# A nanobody against a helix and strand surface of PurS

A phenylalanine on a strand of PurS offers a binder both an aromatic ring and backbone hydrogen bonding, next to a helix bearing histidine and glutamate. The target is this phosphoribosylformylglycinamidine synthase subunit from Gloeomargaritaceae, and the binder is a 121-residue nanobody. All structures and outcomes are computed predictions and may not reflect real binding.

Target sequence: MTAYRAEIFITLKPSVLDPAGTAITKGLQQQQYPGVQEVRIGKYIELTLTAADASTAHAQVEQMCQEVLTNPVIETYRFTLEAGR

Starting nanobody: QVQLQESGGGLVQAGGSLRLSCAASGRTFSIYSMGWFRQAPGTEREFVAAIVRDIGYTYYADSVKGRFTISIDKAKNTVYLQMNSLKPEDTAVYYCAASRYFSRDDLYDYWGQGTQVTVSS

Predicted complex (target, then binder):
Amino acid sequence: MTAYRAEIFITLKPSVLDPAGTAITKGLQQQQYPGVQEVRIGKYIELTLTAADASTAHAQVEQMCQEVLTNPVIETYRFTLEAGR
Amino acid sequence: QVQLQESGGGLVQAGGSLRLSCAASGRTFSIYSMGWFRQAPGTEREFVAAIVRDIGYTYYADSVKGRFTISIDKAKNTVYLQMNSLKPEDTAVYYCAASRYFSRDDLYDYWGQGTQVTVSS
């Protein structure tokens, strides 16, 4: 069993409204950052696991993303995986 | 900056085979995964297959499992899509894509120009 570390980025799908991002966009524009066009908020997850090999770890991380870490109706995920911590 | 160039598209009879190639050039060390997408007229672009460059993990859309095989030659920075048992519904423009991440969505960082695959019945 080898240790793996995943860096996982979870964001709303492009078609899904992000009211928090919209509020931040307006706030930044009013705070002398008028060049800000759009802000969208997401989640960053650091995850470690042990698995027999990198392919097994990769498949498990994707399954976690689909079943536990995201709401697949409104969110998307992307990640990288590396051996060790 | 990464540039992607597809090749290998063409016209083929149903049940036939084609092999697509995609050569990556530029700063390819930043690429984590490469993949193939396709788009038929009047449809949204759909995921076909992806490979994680260094570990060789592959993932396929359900519609192509068992018929298509993605592979990579890391020395040439070239990804391949072997398409067997082709069906008319596989007709589309096929796009190569590359990303700093693994993803099944079309949020890839770099895209090729596309190569047409036409499968006649």

Numbering is sequential along each chain and follows no antibody scheme. Each variant adds one nanobody mutation to the baseline, the best design so far, and is carried forward only where stated.

## CDR1 and CDR3 along the target strand

The first variant changes tyrosine 32 to proline in CDR1. The tyrosine rests on target Thr80 and hydrogen-bonds to the backbone of Leu81. Judged against the baseline, the variant's predicted hold is looser. No reliable pose emerges, perhaps because proline lacks tyrosine's reach and hydroxyl.

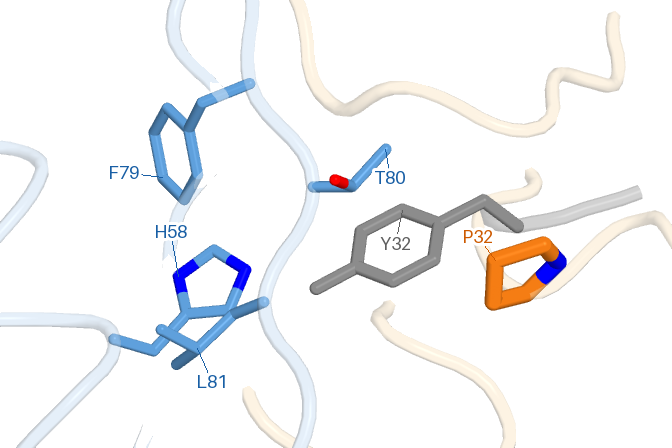
Tyrosine 32 (gray) to proline (orange), with target His58, Phe79, Thr80 and Leu81 in blue. Throughout, dashed lines are the polar contacts of just the one model drawn; the description keeps to bonds found in a majority of the models.

Mutating phenylalanine 102 to aspartate replaces a CDR3 residue that lies against target His58, Glu62 and Phe79 and pairs backbones with Phe79. Carrying aspartate, the binder is expected to attach less firmly. Its placement is uncertain, and the likely cost is the missing ring, possibly compounded by repulsion from Glu62.

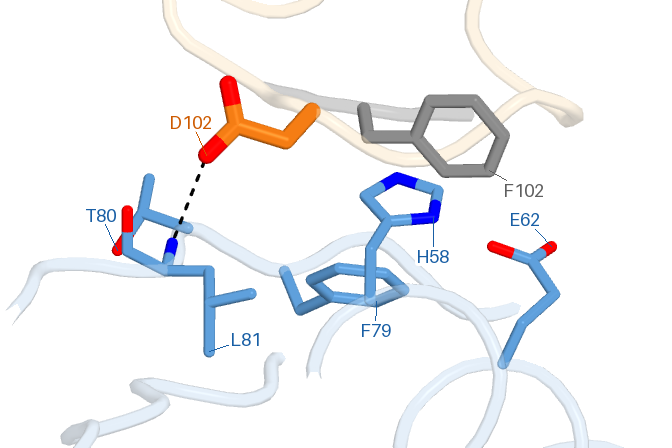
Phenylalanine 102 to aspartate, near target His58, Glu62 and Phe79.

Serine 103 to proline alters a residue that only grazes target Tyr77 and Arg78. The modelled interaction suffers greatly. The binder finds no clear pose, and proline may distort the loop beside the backbone bond to target Phe79.

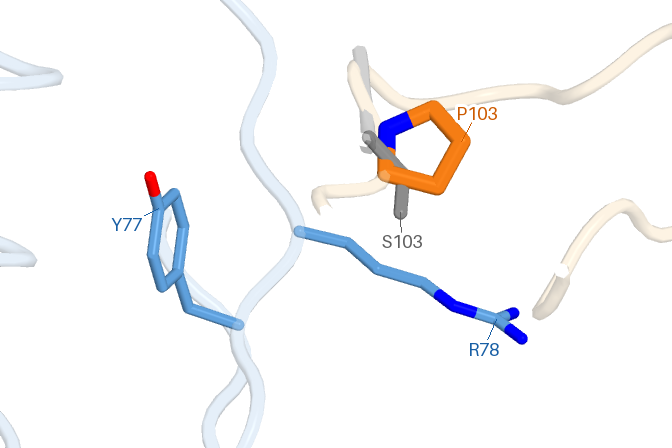
Serine 103 to proline, beside target Tyr77 and Arg78.

Tyrosine 101 to proline replaces a ring lying against target Phe9, Arg78, Phe79 and Thr80. Relative to the baseline, the predicted hold is much looser. New contacts cannot be assigned reliably, but proline plausibly both removes the flat packing surface and strains the loop.

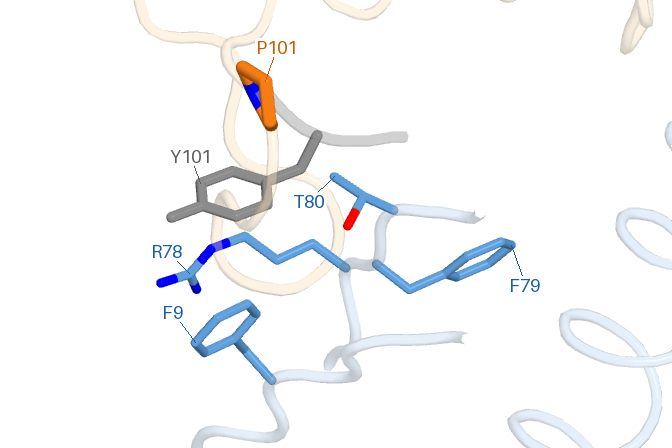
Tyrosine 101 to proline, overlaid on the baseline pose, with target Phe9, Arg78, Phe79 and Thr80.

Tyrosine 101 to histidine changes the same ring. With histidine, the binder is expected to attach about as firmly as before. All four target residues remain in contact, suggesting that a smaller aromatic ring can do the same job.

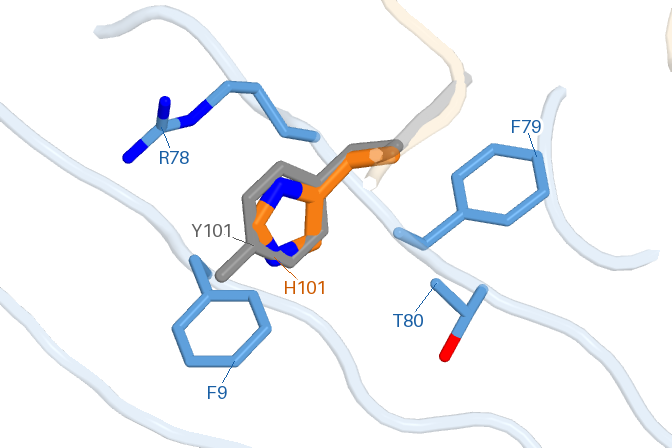
Tyrosine 101 to histidine, among target Phe9, Arg78, Phe79 and Thr80.

Phenylalanine 102 to serine revisits the ring against target His58, Glu62 and Phe79. The computed interaction suffers, and the pose is uncertain. Since neutral serine and charged aspartate both fall short, loss of the ring is the simplest shared explanation.

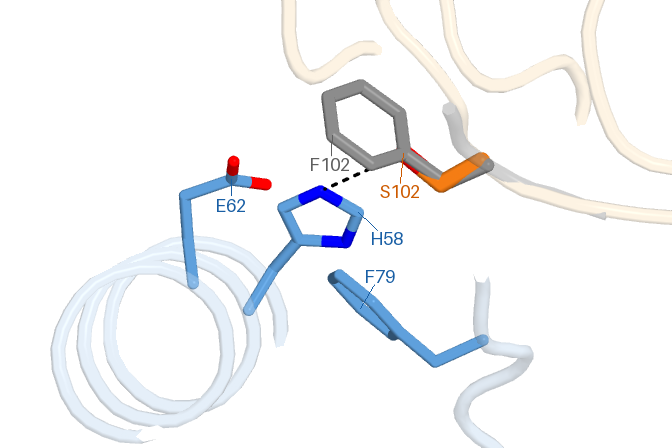
Phenylalanine 102 to serine, with target His58, Glu62 and Phe79.

Phenylalanine 102 to tyrosine adds a hydroxyl to that same ring. Compared with the baseline, the predicted hold is firmer. Tyrosine keeps the packing and the backbone bond and adds a hydrogen bond to target Glu62, whose carboxylate is a good acceptor. That bond probably explains the gain, and this variant becomes the baseline.

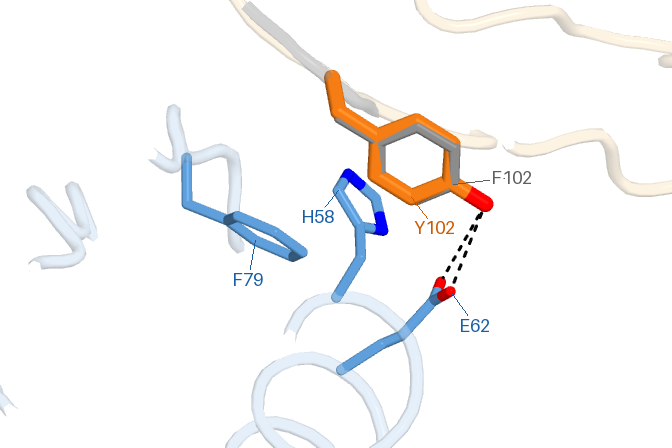
Phenylalanine 102 to tyrosine, with target His58, Glu62 and Phe79.

## CDR3 around target Thr76 and Arg78

Aspartate 105 to glutamine lengthens and neutralizes a side chain resting on target Thr76. The binder is then expected to attach less firmly. Glutamine makes no lasting target contact, while binder Val52 and Tyr57 lose touch with target His58 and Ala59, respectively. The short acidic group may help seat the whole binder.

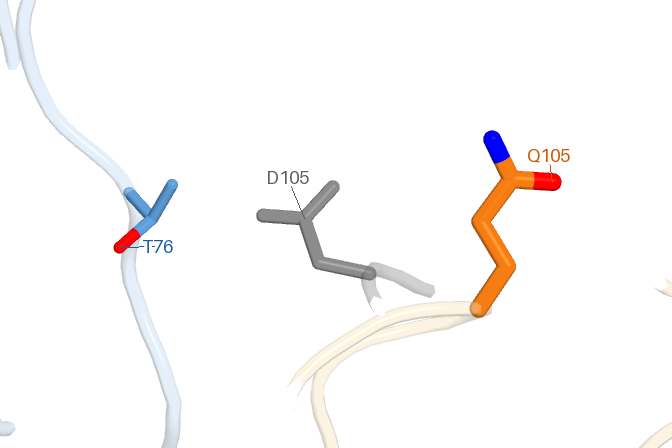
Aspartate 105 to glutamine, beside target Thr76.

Serine 103 to arginine puts a long, positive side chain where serine brushes target Tyr77 and Arg78. The modelled interaction benefits. Arginine lies against Arg78 despite their like charges, binder Asp105 gains a hydrogen bond to target Thr76, and binder Leu107 meets target Pro14. The flat guanidinium groups of two arginines can stack, which may settle the loop here. This variant, which retains Tyr102, becomes the baseline.

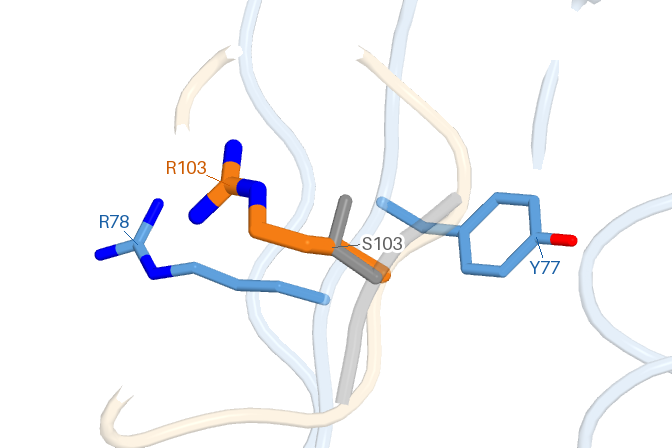
Serine 103 to arginine, beside target Tyr77 and Arg78.

Tyrosine 101 to isoleucine exchanges the ring on target Phe9, Arg78, Phe79 and Thr80 for a branched aliphatic group. Against the new baseline, the predicted hold is far looser. Isoleucine touches the same residues, but the Thr76 hydrogen bond and the Pro14 contact with the target disappear. Together with proline and histidine, this suggests that a flat ring matters more here than hydrophobicity alone.

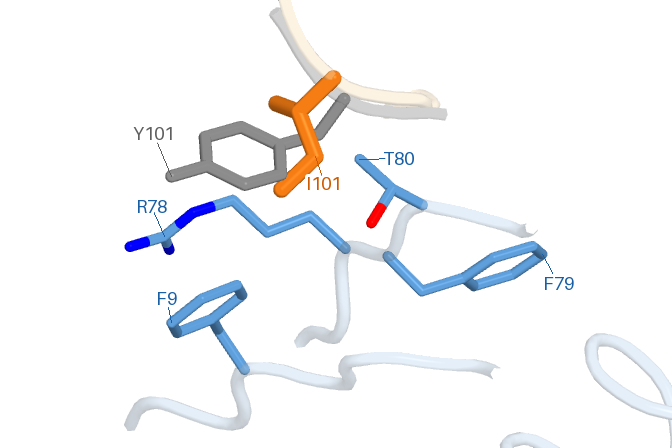
Tyrosine 101 to isoleucine, among target Phe9, Arg78, Phe79 and Thr80.

Arginine 103 to lysine swaps the positive group lying on target Arg78. Carrying lysine, the binder is expected to attach much less firmly. Lysine still meets Arg78, but binder Leu107 leaves target Pro14. It may incur the same repulsion without the stacking available to arginine.

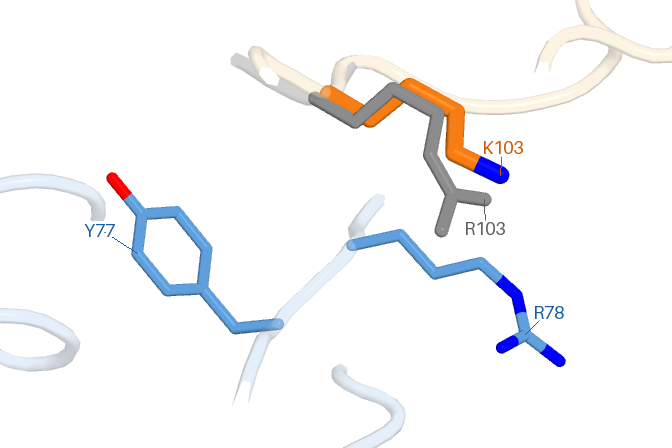
Arginine 103 to lysine, beside target Tyr77 and Arg78.

## The three loops across helix and strand

Valine 52 to phenylalanine enlarges a CDR2 residue touching target His58. The computed interaction suffers. The ring still meets His58, but binder Tyr57 loses target Ser55 and His58, and binder Tyr102 loses its hydrogen bond to target Glu62. The extra bulk probably displaces its neighbours.

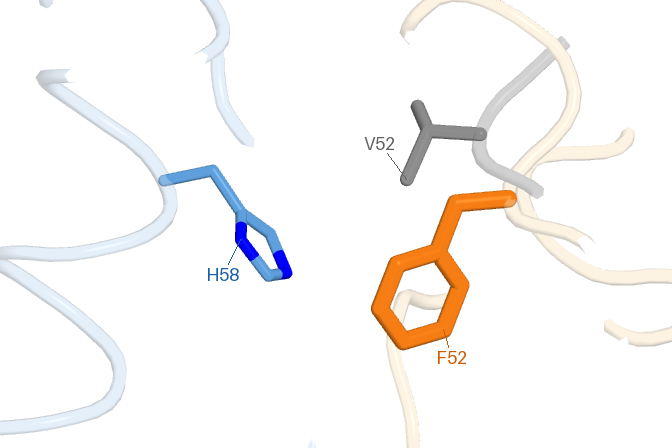
Valine 52 to phenylalanine, next to target His58.

Tyrosine 32 to isoleucine returns to the residue that spans target Thr80 and the Leu81 backbone. The predicted hold is far looser than the baseline's. Isoleucine keeps the Thr80 contact without the hydrogen bond, implying that packing there is not enough.

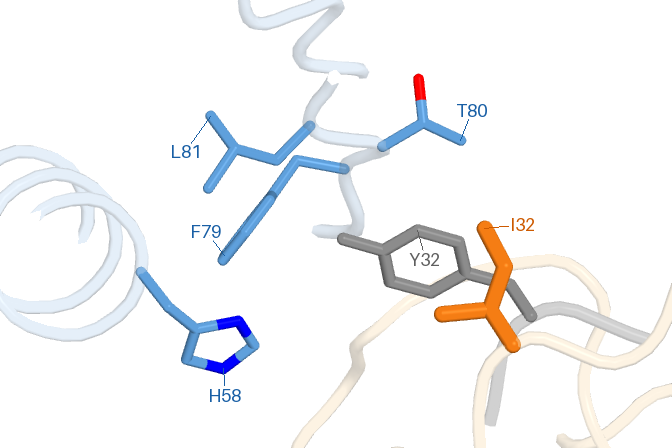
Tyrosine 32 to isoleucine, with target His58, Phe79, Thr80 and Leu81.

Arginine 103 to leucine makes the side chain lying on target Arg78 neutral and hydrophobic. With leucine, the binder is expected to attach far less firmly, and no dependable pose is found. As with lysine, the result suggests that guanidinium contributes something specific that outweighs the repulsion.

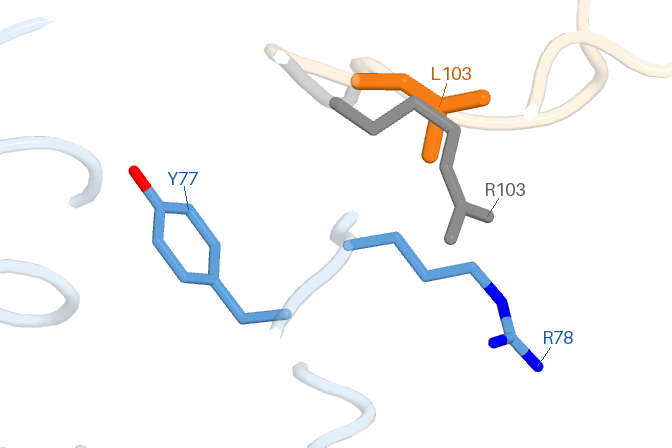
Arginine 103 to leucine, beside target Tyr77 and Arg78.

Tyrosine 32 to asparagine substitutes an amide for the ring that contacts target Thr80 and bonds to Leu81. The modelled interaction suffers greatly. Asparagine only skims Thr80 and, although polar, seems too short to reach the Leu81 backbone.

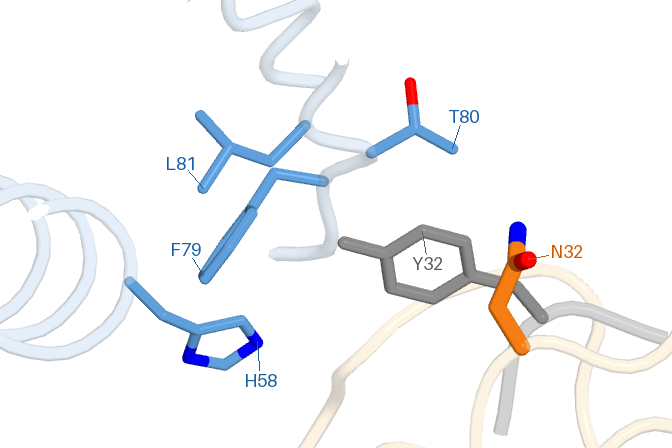
Tyrosine 32 to asparagine, with target His58, Phe79, Thr80 and Leu81.

Arginine 100 to serine shortens a CDR3 residue in marginal contact with target Thr80. The predicted hold is about the same as the baseline's. Serine's contact is equally faint, so this side chain probably contributes little, and arginine stays.

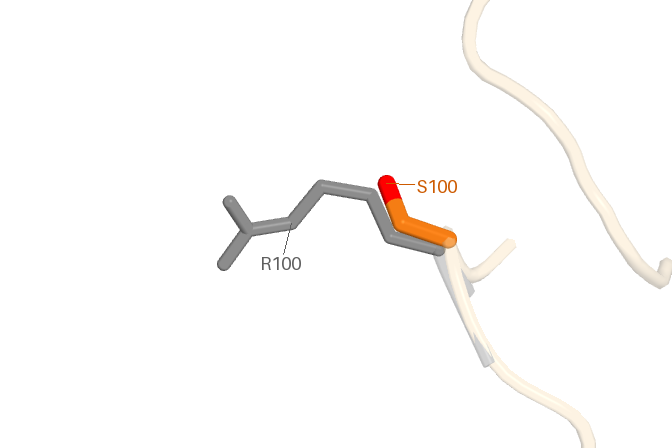
Arginine 100 to serine, with no target residue close enough to draw.

Tyrosine 57 to glutamine replaces a CDR2 ring resting on target Ser55 and His58. Carrying glutamine, the binder is expected to attach more firmly. Both contacts persist, and binder Tyr32 now touches and hydrogen-bonds to His58. Binder Ile55 trades target His58 for Ser55, while binder Arg104 stops packing against target Glu62. The slimmer side chain may let the loops settle better around the helix, and the mutation is kept.

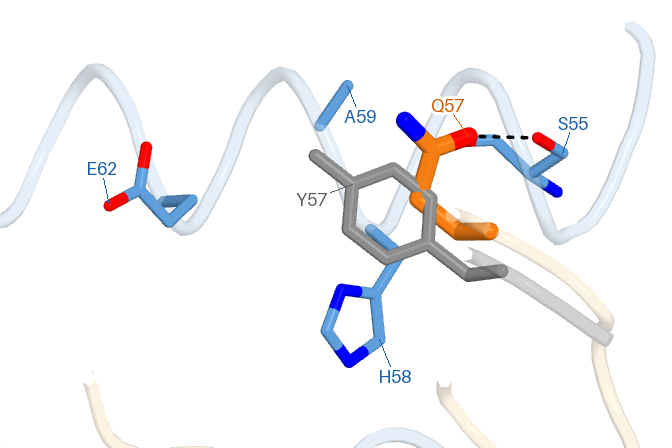
Tyrosine 57 to glutamine, near target Ser55, His58, Ala59 and Glu62.

## The whole interface

The best design combines phenylalanine 102 to tyrosine, serine 103 to arginine and tyrosine 57 to glutamine. Its interface is confidently modelled, and its predicted hold is far firmer than the starting nanobody's.

Final nanobody: QVQLQESGGGLVQAGGSLRLSCAASGRTFSIYSMGWFRQAPGTEREFVAAIVRDIGQTYYADSVKGRFTISIDKAKNTVYLQMNSLKPEDTAVYYCAASRYYRRDDLYDYWGQGTQVTVSS

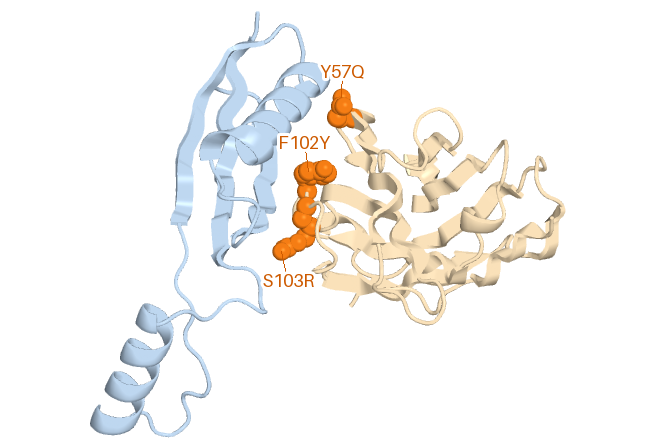
The final complex, with the target pale blue, the binder pale orange and the mutated side chains as orange spheres.

Along the target strand, the predictions favor a flat aromatic ring at binder position 101 and tyrosine at 102, which pairs with the target Phe79 backbone and bonds across to Glu62. They also favor binder Tyr32, long enough to reach the target Leu81 backbone, binder Arg103 against target Arg78, and binder Asp105 at target Thr76.

Against the helix, they favor compact valine at binder position 52 and glutamine at 57. Binder Tyr59 also contacts target His58, Ala59 and Glu62 in the final model, although no variant tests it. The changes to avoid are proline at binder positions 32, 101 or 103, loss of the ring at 32, 101 or 102, lysine or leucine at 103, glutamine at 105 and a bulky ring at 52.